Designing an antibody Fv against a Burkholderiaceae acyl carrier protein

The binder covers a patch of helices and adjoining loops on this acyl carrier protein, where acidic side chains lie among exposed nonpolar ones. Structures and binding effects alike come from computer modelling, not from measurement.

Target: MSAVQHANVEERVKKIVADQFAIDVSEVRNEAHIVNDLGADRLDALLIVMSVEDEFGIEITEDQEERLQTVQQVINHVQSL

Starting Fv: VH: QVQLQESGPGLVKPSETLSLTCTVSGFSITQGSWHWVRQAPGKGLEWLGVIISRGRSYYNTPFTSRLTISVDTSKNQFSLKLSSVTAADTAVYYCARFSTISKDHWGQGTLVTVSS VL: EIVLTQSPDFQSVTPKEKVTITCRASQSVGQWLHWYQQKPDQSPKLLIKHASTLESGIPSRFSGSGSGTDFTLTINSLEAEDAATYYCQQTEDDIYTFGQGTKLEIK

Modelled complex:
Amino acid sequence: MSAVQHANVEERVKKIVADQFAIDVSEVRNEAHIVNDLGADRLDALLIVMSVEDEFGIEITEDQEERLQTVQQVINHVQSL
Amino acid sequence: QVQLQESGPGLVKPSETLSLTCTVSGFSITQGSWHWVRQAPGKGLEWLGVIISRGRSYYNTPFTSRLTISVDTSKNQFSLKLSSVTAADTAVYYCARFSTISKDHWGQGTLVTVSS
Amino acid sequence: EIVLTQSPDFQSVTPKEKVTITCRASQSVGQWLHWYQQKPDQSPKLLIKHASTLESGIPSRFSGSGSGTDFTLTINSLEAEDAATYYCQQTEDDIYTFGQGTKLEIK
Repeated sequence: MSAVQHANVEERVKKIVADQFAIDVSEVRNEAHIVNDLGADRLDALLIVMSVEDEFGIEITEDQEERLQTVQQVINHVQSL
Repeated sequence: QVQLQESGPGLVKPSETLSLTCTVSGFSITQGSWHWVRQAPGKGLEWLGVIISRGRSYYNTPFTSRLTISVDTSKNQFSLKLSSVTAADTAVYYCARFSTISKDHWGQGTLVTVSS
Repeated sequence: EIVLTQSPDFQSVTPKEKVTITCRASQSVGQWLHWYQQKPDQSPKLLIKHASTLESGIPSRFSGSGSGTDFTLTINSLEAEDAATYYCQQTEDDIYTFGQGTKLEIK
């Protein structure tokens, strides 16, 4: 996909996270820890990863998933691809 | 606001399939996770399983061979089918959405009796 | 499967007294332990999430504590309306489980 696919990565990732928890996107801080700050359980984390994969047309491995602990880290990962 | 409502037959014959539907309003079923919980008369809560928005399901171990949870995105509904029922499957069945940050949402529950 | 064991199964309590209910998990659930209240013929109602966070609209006489495997629900000054069955629930695993329940009655 083109540069358009990567447009507004921060906004799109934060919306995915906000939708998963049924909260307003303004409540999702970039530095928030998905587990420790946002309270994601195992299913929440799985759903967020799957939604990011679908939104950006990418594959996230289990090893990568373990390293993606904050909202900003997810944003950075998507932007590096 | 999010609302969940169970529907389906209240009486099912032994060996047949119990089938229930949960209608979701105020939130898109394509997001989040959607759960079934039951409670036999006088007993505790028993988690049955979940379907996540993309059709992936997890079932409690005793139910893996008999339980199917499915989603119909066009109707904003998810469903439970429990095959080969016995009297032990008589319970109030709840559909639910659990959220670790916002409020949980539960249906009102529907009693299903398995009897000849 | 993570087994949650509550104690006691049943307790008869005088109004205004402190009530303590425990929940023990067969393996660590971190902070992903939640408490529900259920009155007869009603859906369960969330009281405490993440071990200690009071749900909006729940009276401050309710509190929760613990982490890992040992958790406690406390009602500091029991009121008649608190007669109910209480359940702990873990959501650390992709298979959720509930404790067996603790029934509180008023003397």

HC and LC mark the binder's heavy and light chains; unmarked residues are the target's. Numbering is sequential along each chain. Each trial modifies the reference, the best design so far, and is compared with it.

1. The swaps are F to N at HC position 27, R to L at HC position 56 and D to T at LC position 94. HC F27 rests on A22, HC R56 grazes L46 and M50, and LC D94 meets R42 and L43. Predicted binding is stronger, and this becomes the reference. HC N27 has no stable partner, HC L56 settles against M50, and LC T94 keeps the same neighbours. Shedding charge beside nonpolar side chains may help, though no swap is isolated.

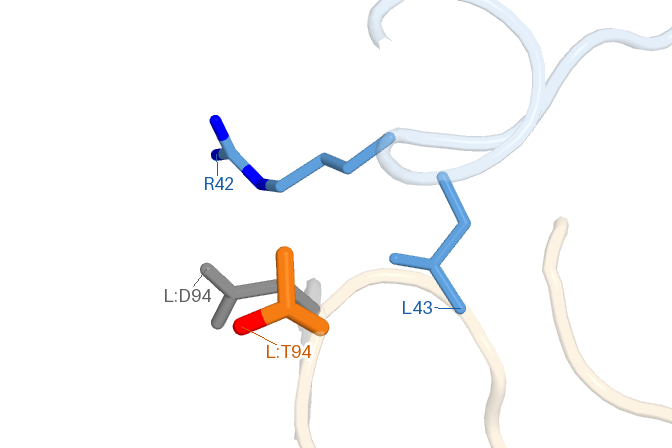
D to T at LC position 94 beside R42 and L43, with the old side chain gray, the new one orange and target residues blue. Dashes in these pictures mark polar contacts in a single prediction; the discussion ignores those that don't recur across predictions.

2. In HC CDR3, I to L at position 101 accompanies S to G at position 102. The isoleucine contacts F21, I23 and L38; the serine hydrogen-bonds to the F21 backbone. The pair is predicted to be neutral, so the reference stays. Leucine covers the same hydrophobic patch, while glycine loses the bond, which therefore seems dispensable.

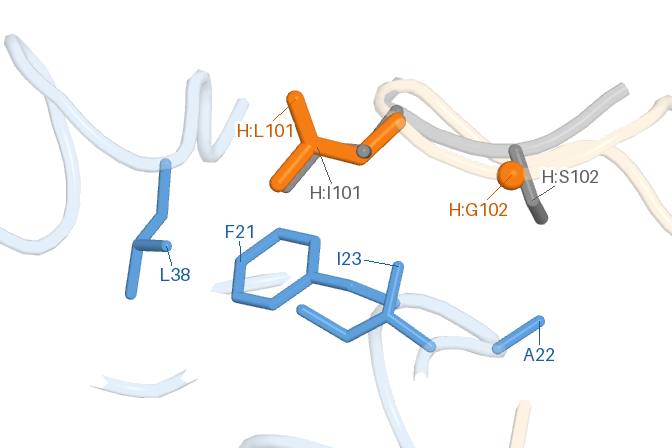
I to L at HC position 101 and S to G at 102, with F21, I23 and L38.

3. HC CDR1 takes N to F at position 27 and Q to L at position 31. The asparagine has no lasting contact, and the glutamine only brushes D19. Predicted affinity rises, and both swaps carry forward. HC F27 regains A22, and HC L31 lies against D19 and Q20, so together they probably bury more surface.

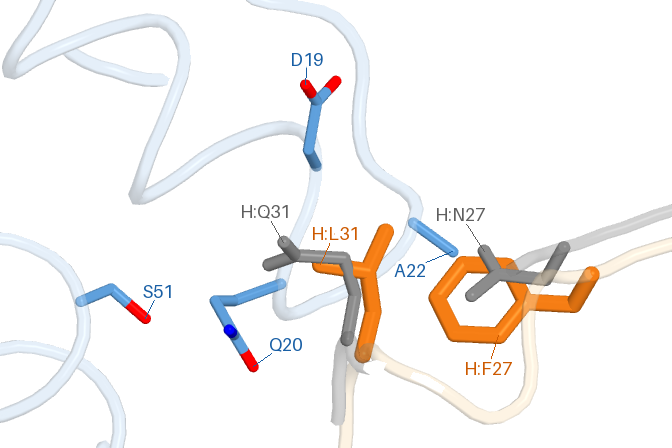
N to F at HC position 27 and Q to L at 31, near D19, Q20 and A22.

4. The same loop receives G to E at position 32 and S to D at position 33. The glycine's backbone hydrogen-bonds to Q20, and the serine skims L43 and L47. Predicted binding is far weaker, and neither swap is kept. HC D33 bonds to Q20 but sits near D44, while HC E32 approaches D19. Repulsion between like charges is a likely cost, possibly alongside crowding.

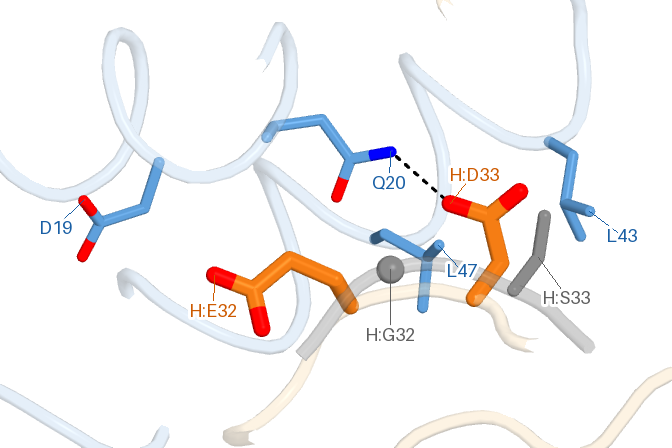
G to E at HC position 32 and S to D at 33, with D19, Q20, L43 and L47.

5. This trial pairs R to L at HC position 54 with H to N at LC position 50. The arginine forms salt bridges with E53 and D54 and bonds to the M50 backbone; the histidine bonds to the G39 backbone. Predicted affinity falls, leaving the reference unchanged. HC L54 finds no steady partner and LC N50 hardly reaches G39, so lost polar contacts at either site could be responsible.

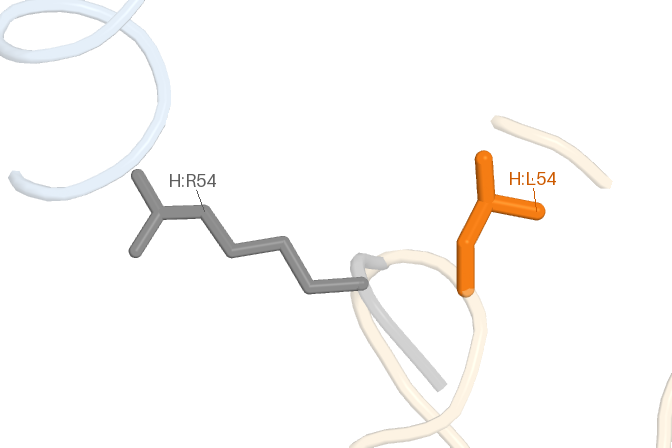
R to L at HC position 54, with the old binder overlaid on the new pose and no target residue near enough to draw.

6. G to I at HC position 32 comes with S to R at HC position 102. The old residues hydrogen-bond to Q20 and the F21 backbone, respectively. The combination is predicted to be strongly deleterious and is dropped. HC R102 gains a salt bridge to E27, but HC I32 touches Q20 without the bond, and HC L31 loses Q20. The loop may need glycine's small size or flexibility.

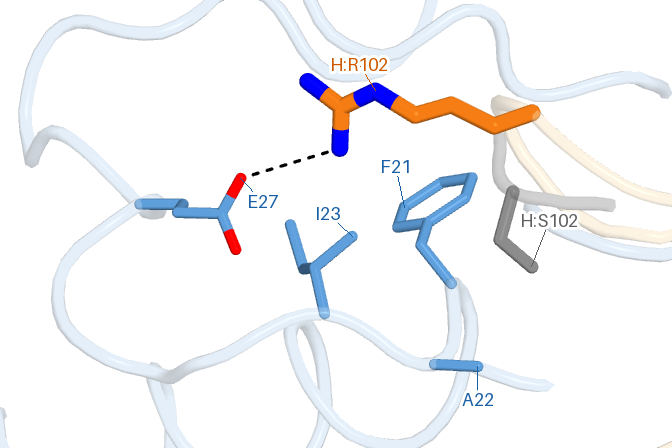
S to R at HC position 102, with F21, A22, I23 and E27.

7. The swaps are R to Y at HC position 54, I to F at HC position 101 and H to N at LC position 50. The arginine pairs with E53 and D54, the isoleucine touches F21, I23, A40 and D44, and the histidine holds G39. Predicted affinity falls sharply; the reference stands. HC Y54 lies on M50, S51 and D54, HC F101 meets F21, I23 and L38, and LC N50 disengages. Aromatic packing may not replace the lost polar bonds.

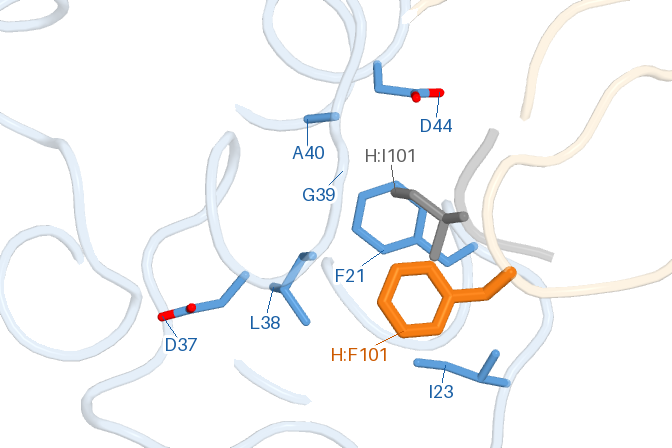
I to F at HC position 101, among residues including F21, I23, L38 and D44.

8. The HC takes S to R at position 33, R to F at position 54 and L to D at position 56. Beforehand, these sites respectively graze L43 and L47, bridge to E53 and D54, and cover M50. Predicted binding is much weaker, so all are discarded. HC R33 pairs with D41 and D44, HC F54 packs without salt bridges, and HC D56 largely leaves M50. The new charge pairs apparently cannot offset those losses or the added bulk.

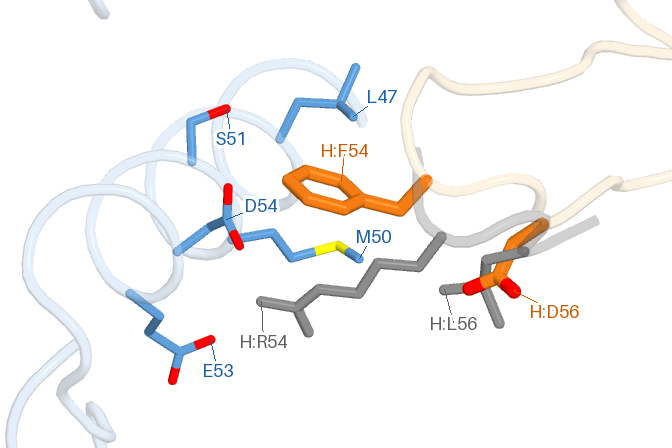
R to F at HC position 54 and L to D at 56, near L47, M50, E53 and D54.

9. L to R at HC position 31 joins S to P at HC position 99 and T to N at LC position 94. The leucine contacts D19 and Q20, the serine brushes F21, and the threonine meets R42 and L43. The set is predicted to be highly deleterious and is not retained. HC R31 bridges to D19 and HC P99 touches F21 and A22, but LC N94 loses R42 and HC F27 loses A22. Proline's rigid backbone might also strain its loop.

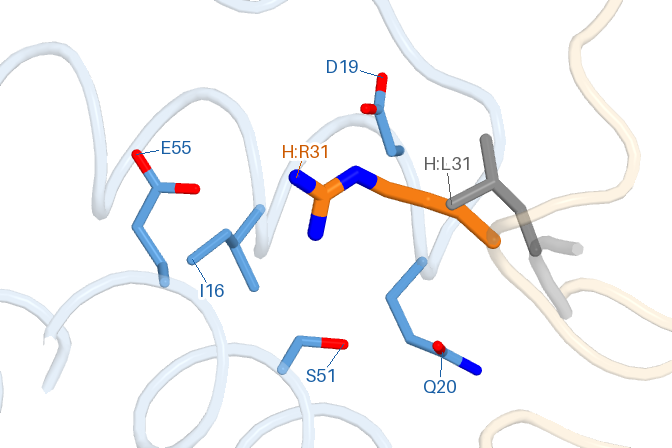
L to R at HC position 31, with I16, D19, Q20 and E55.

10. Here the HC swaps are S to Y at position 33 and Y to D at position 58. The serine lightly touches L43 and L47, and the original tyrosine lies across L43 and L46. Predicted affinity falls steeply, and the reference holds. The complex cannot be modelled with confidence, so contacts offer no explanation.

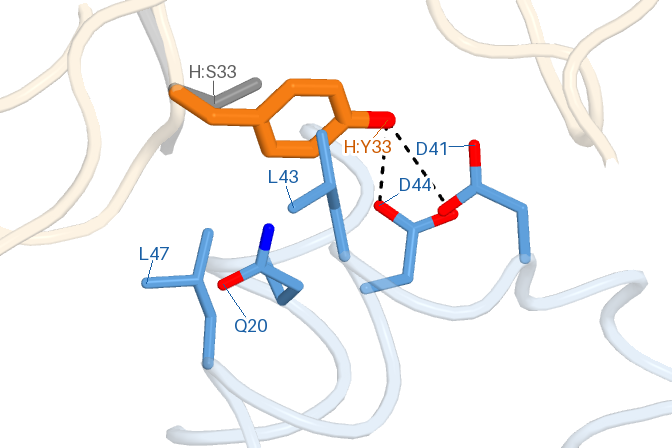
S to Y at HC position 33, with Q20, L43, D44 and L47.

11. S to T at HC position 33 is combined with T to I at HC position 100. The serine skims L43 and L47; HC T100 hydrogen-bonds to D44 and the G39 backbone. Predicted binding is far weaker, and the pair is set aside. HC T33 touches as little as serine, HC I100 meets G39 without either bond, and HC I52 loses L47. The missing hydroxyl at HC position 100 is a plausible cause.

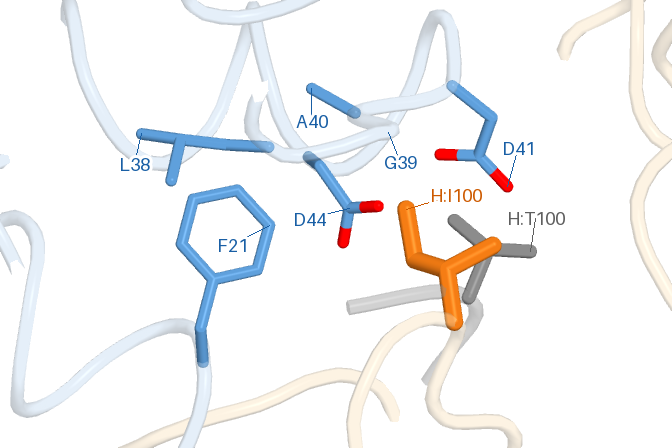
T to I at HC position 100, near G39, D41 and D44.

12. R to H at HC position 54 accompanies W to I at LC position 32. The arginine engages M50, E53 and D54, and the tryptophan covers V35 and A40. A large fall in predicted affinity leaves the reference in place. HC H54 hydrogen-bonds to D54 without a salt bridge, and LC I32 touches only D41. Reduced positive charge, lost aromatic surface or both may account for this.

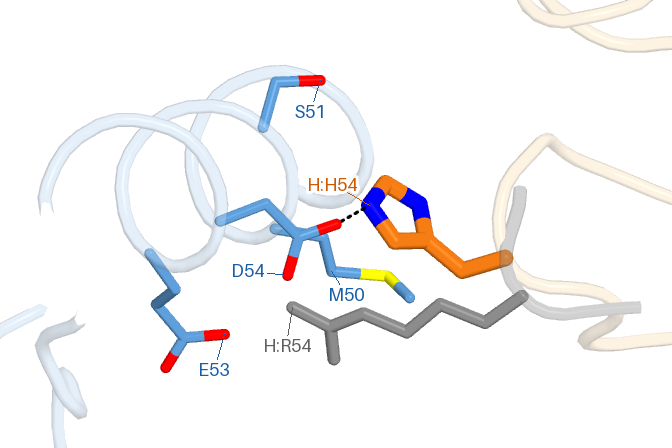
R to H at HC position 54, with M50, S51, E53 and D54.

13. A single swap, Y to H at HC position 58, replaces the ring lying on L43 and L46. It is predicted to be beneficial and enters the reference. Histidine keeps both leucines, but the pose shifts. HC L31 gains A22, HC G32 bonds backbone to backbone with D19, and framework HC W47 reaches L43; meanwhile HC L31 leaves Q20 and HC R54 leaves M50. The smaller ring probably lets the binder seat differently.

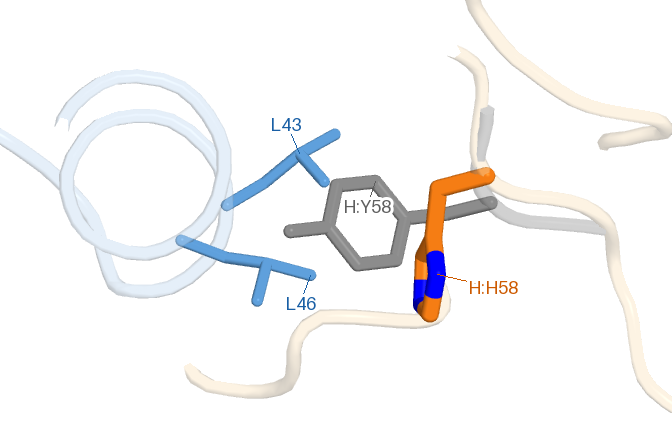
Y to H at HC position 58 beside L43 and L46, with the old binder overlaid on the new pose.

14. V to I at HC position 50 is tried with T to V at LC position 94. The valine contacts L43 and L47, and the threonine R42, L43 and L46. Predicted binding is essentially unchanged, and the reference stays. Both replacements keep the same partners, suggesting tolerance for similar branched side chains.

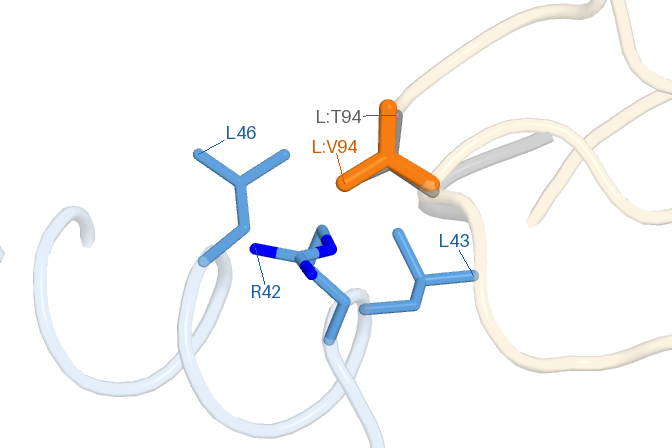
T to V at LC position 94, with R42, L43 and L46.

15. The swaps are S to Q at HC position 102 and T to S at LC position 91. The serine now lacks a stable contact, while the threonine rests on D41. Predicted affinity rises, and both are kept. HC Q102 hydrogen-bonds to the backbones of F21 and A22, and LC S91 retains D41. Glutamine's longer reach may help, although the swaps are not tested separately.

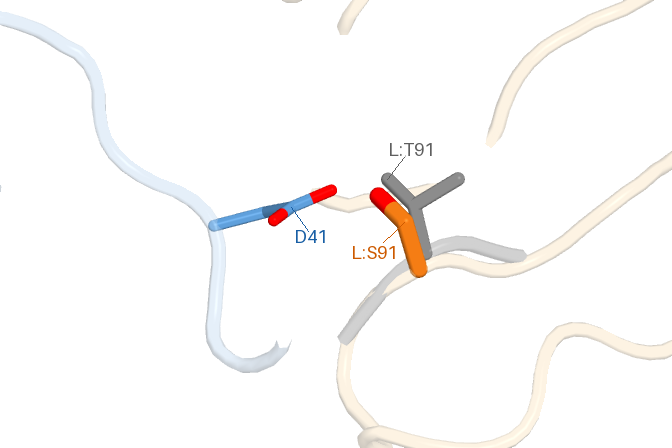
T to S at LC position 91, beside D41.

The design from trial 15 is the best overall, with predicted binding far stronger than at the start. Its new residues are HC L31, L56, H58 and Q102, and LC S91 and T94.

Final Fv: VH: QVQLQESGPGLVKPSETLSLTCTVSGFSITLGSWHWVRQAPGKGLEWLGVIISRGLSHYNTPFTSRLTISVDTSKNQFSLKLSSVTAADTAVYYCARFSTIQKDHWGQGTLVTVSS VL: EIVLTQSPDFQSVTPKEKVTITCRASQSVGQWLHWYQQKPDQSPKLLIKHASTLESGIPSRFSGSGSGTDFTLTINSLEAEDAATYYCQQSEDTIYTFGQGTKLEIK

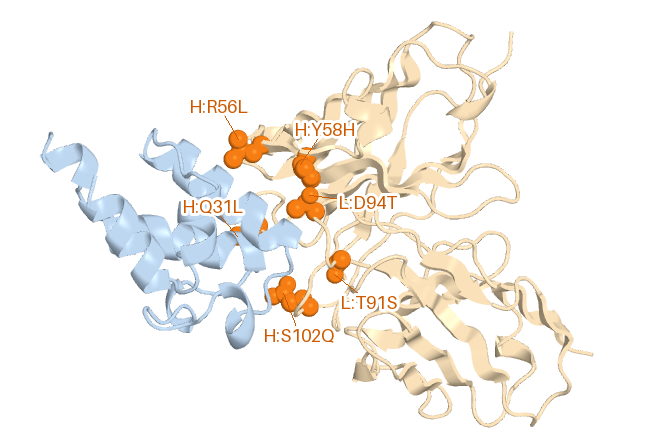
The final complex, with the target pale blue, the binder pale orange and side chains that differ from the start as orange spheres.

The predictions favor uncharged cover for L43, L46, L47 and M50: valine or isoleucine at HC position 50, HC I52, HC L56, HC H58, and threonine or valine at LC position 94. They also favor hydrophobic HC F27, HC L31 and HC I101 along D19 to A22, and LC W32 over A40 and D41. The preferred polar contacts are HC R54 against D54 and E55, and hydrogen bonds from HC T100 to G39, HC Q102 to F21 and A22, and LC Y96 to D41.

Only the histidine swap at HC position 58 is tested alone, so the other preferences are less certain. The predictions argue against enlarging HC G32 or HC S33, placing acids near D19 or D44, and giving up the charge of HC R54 or the hydroxyl of HC T100. Nor do they favor gaining a salt bridge at the expense of existing contacts.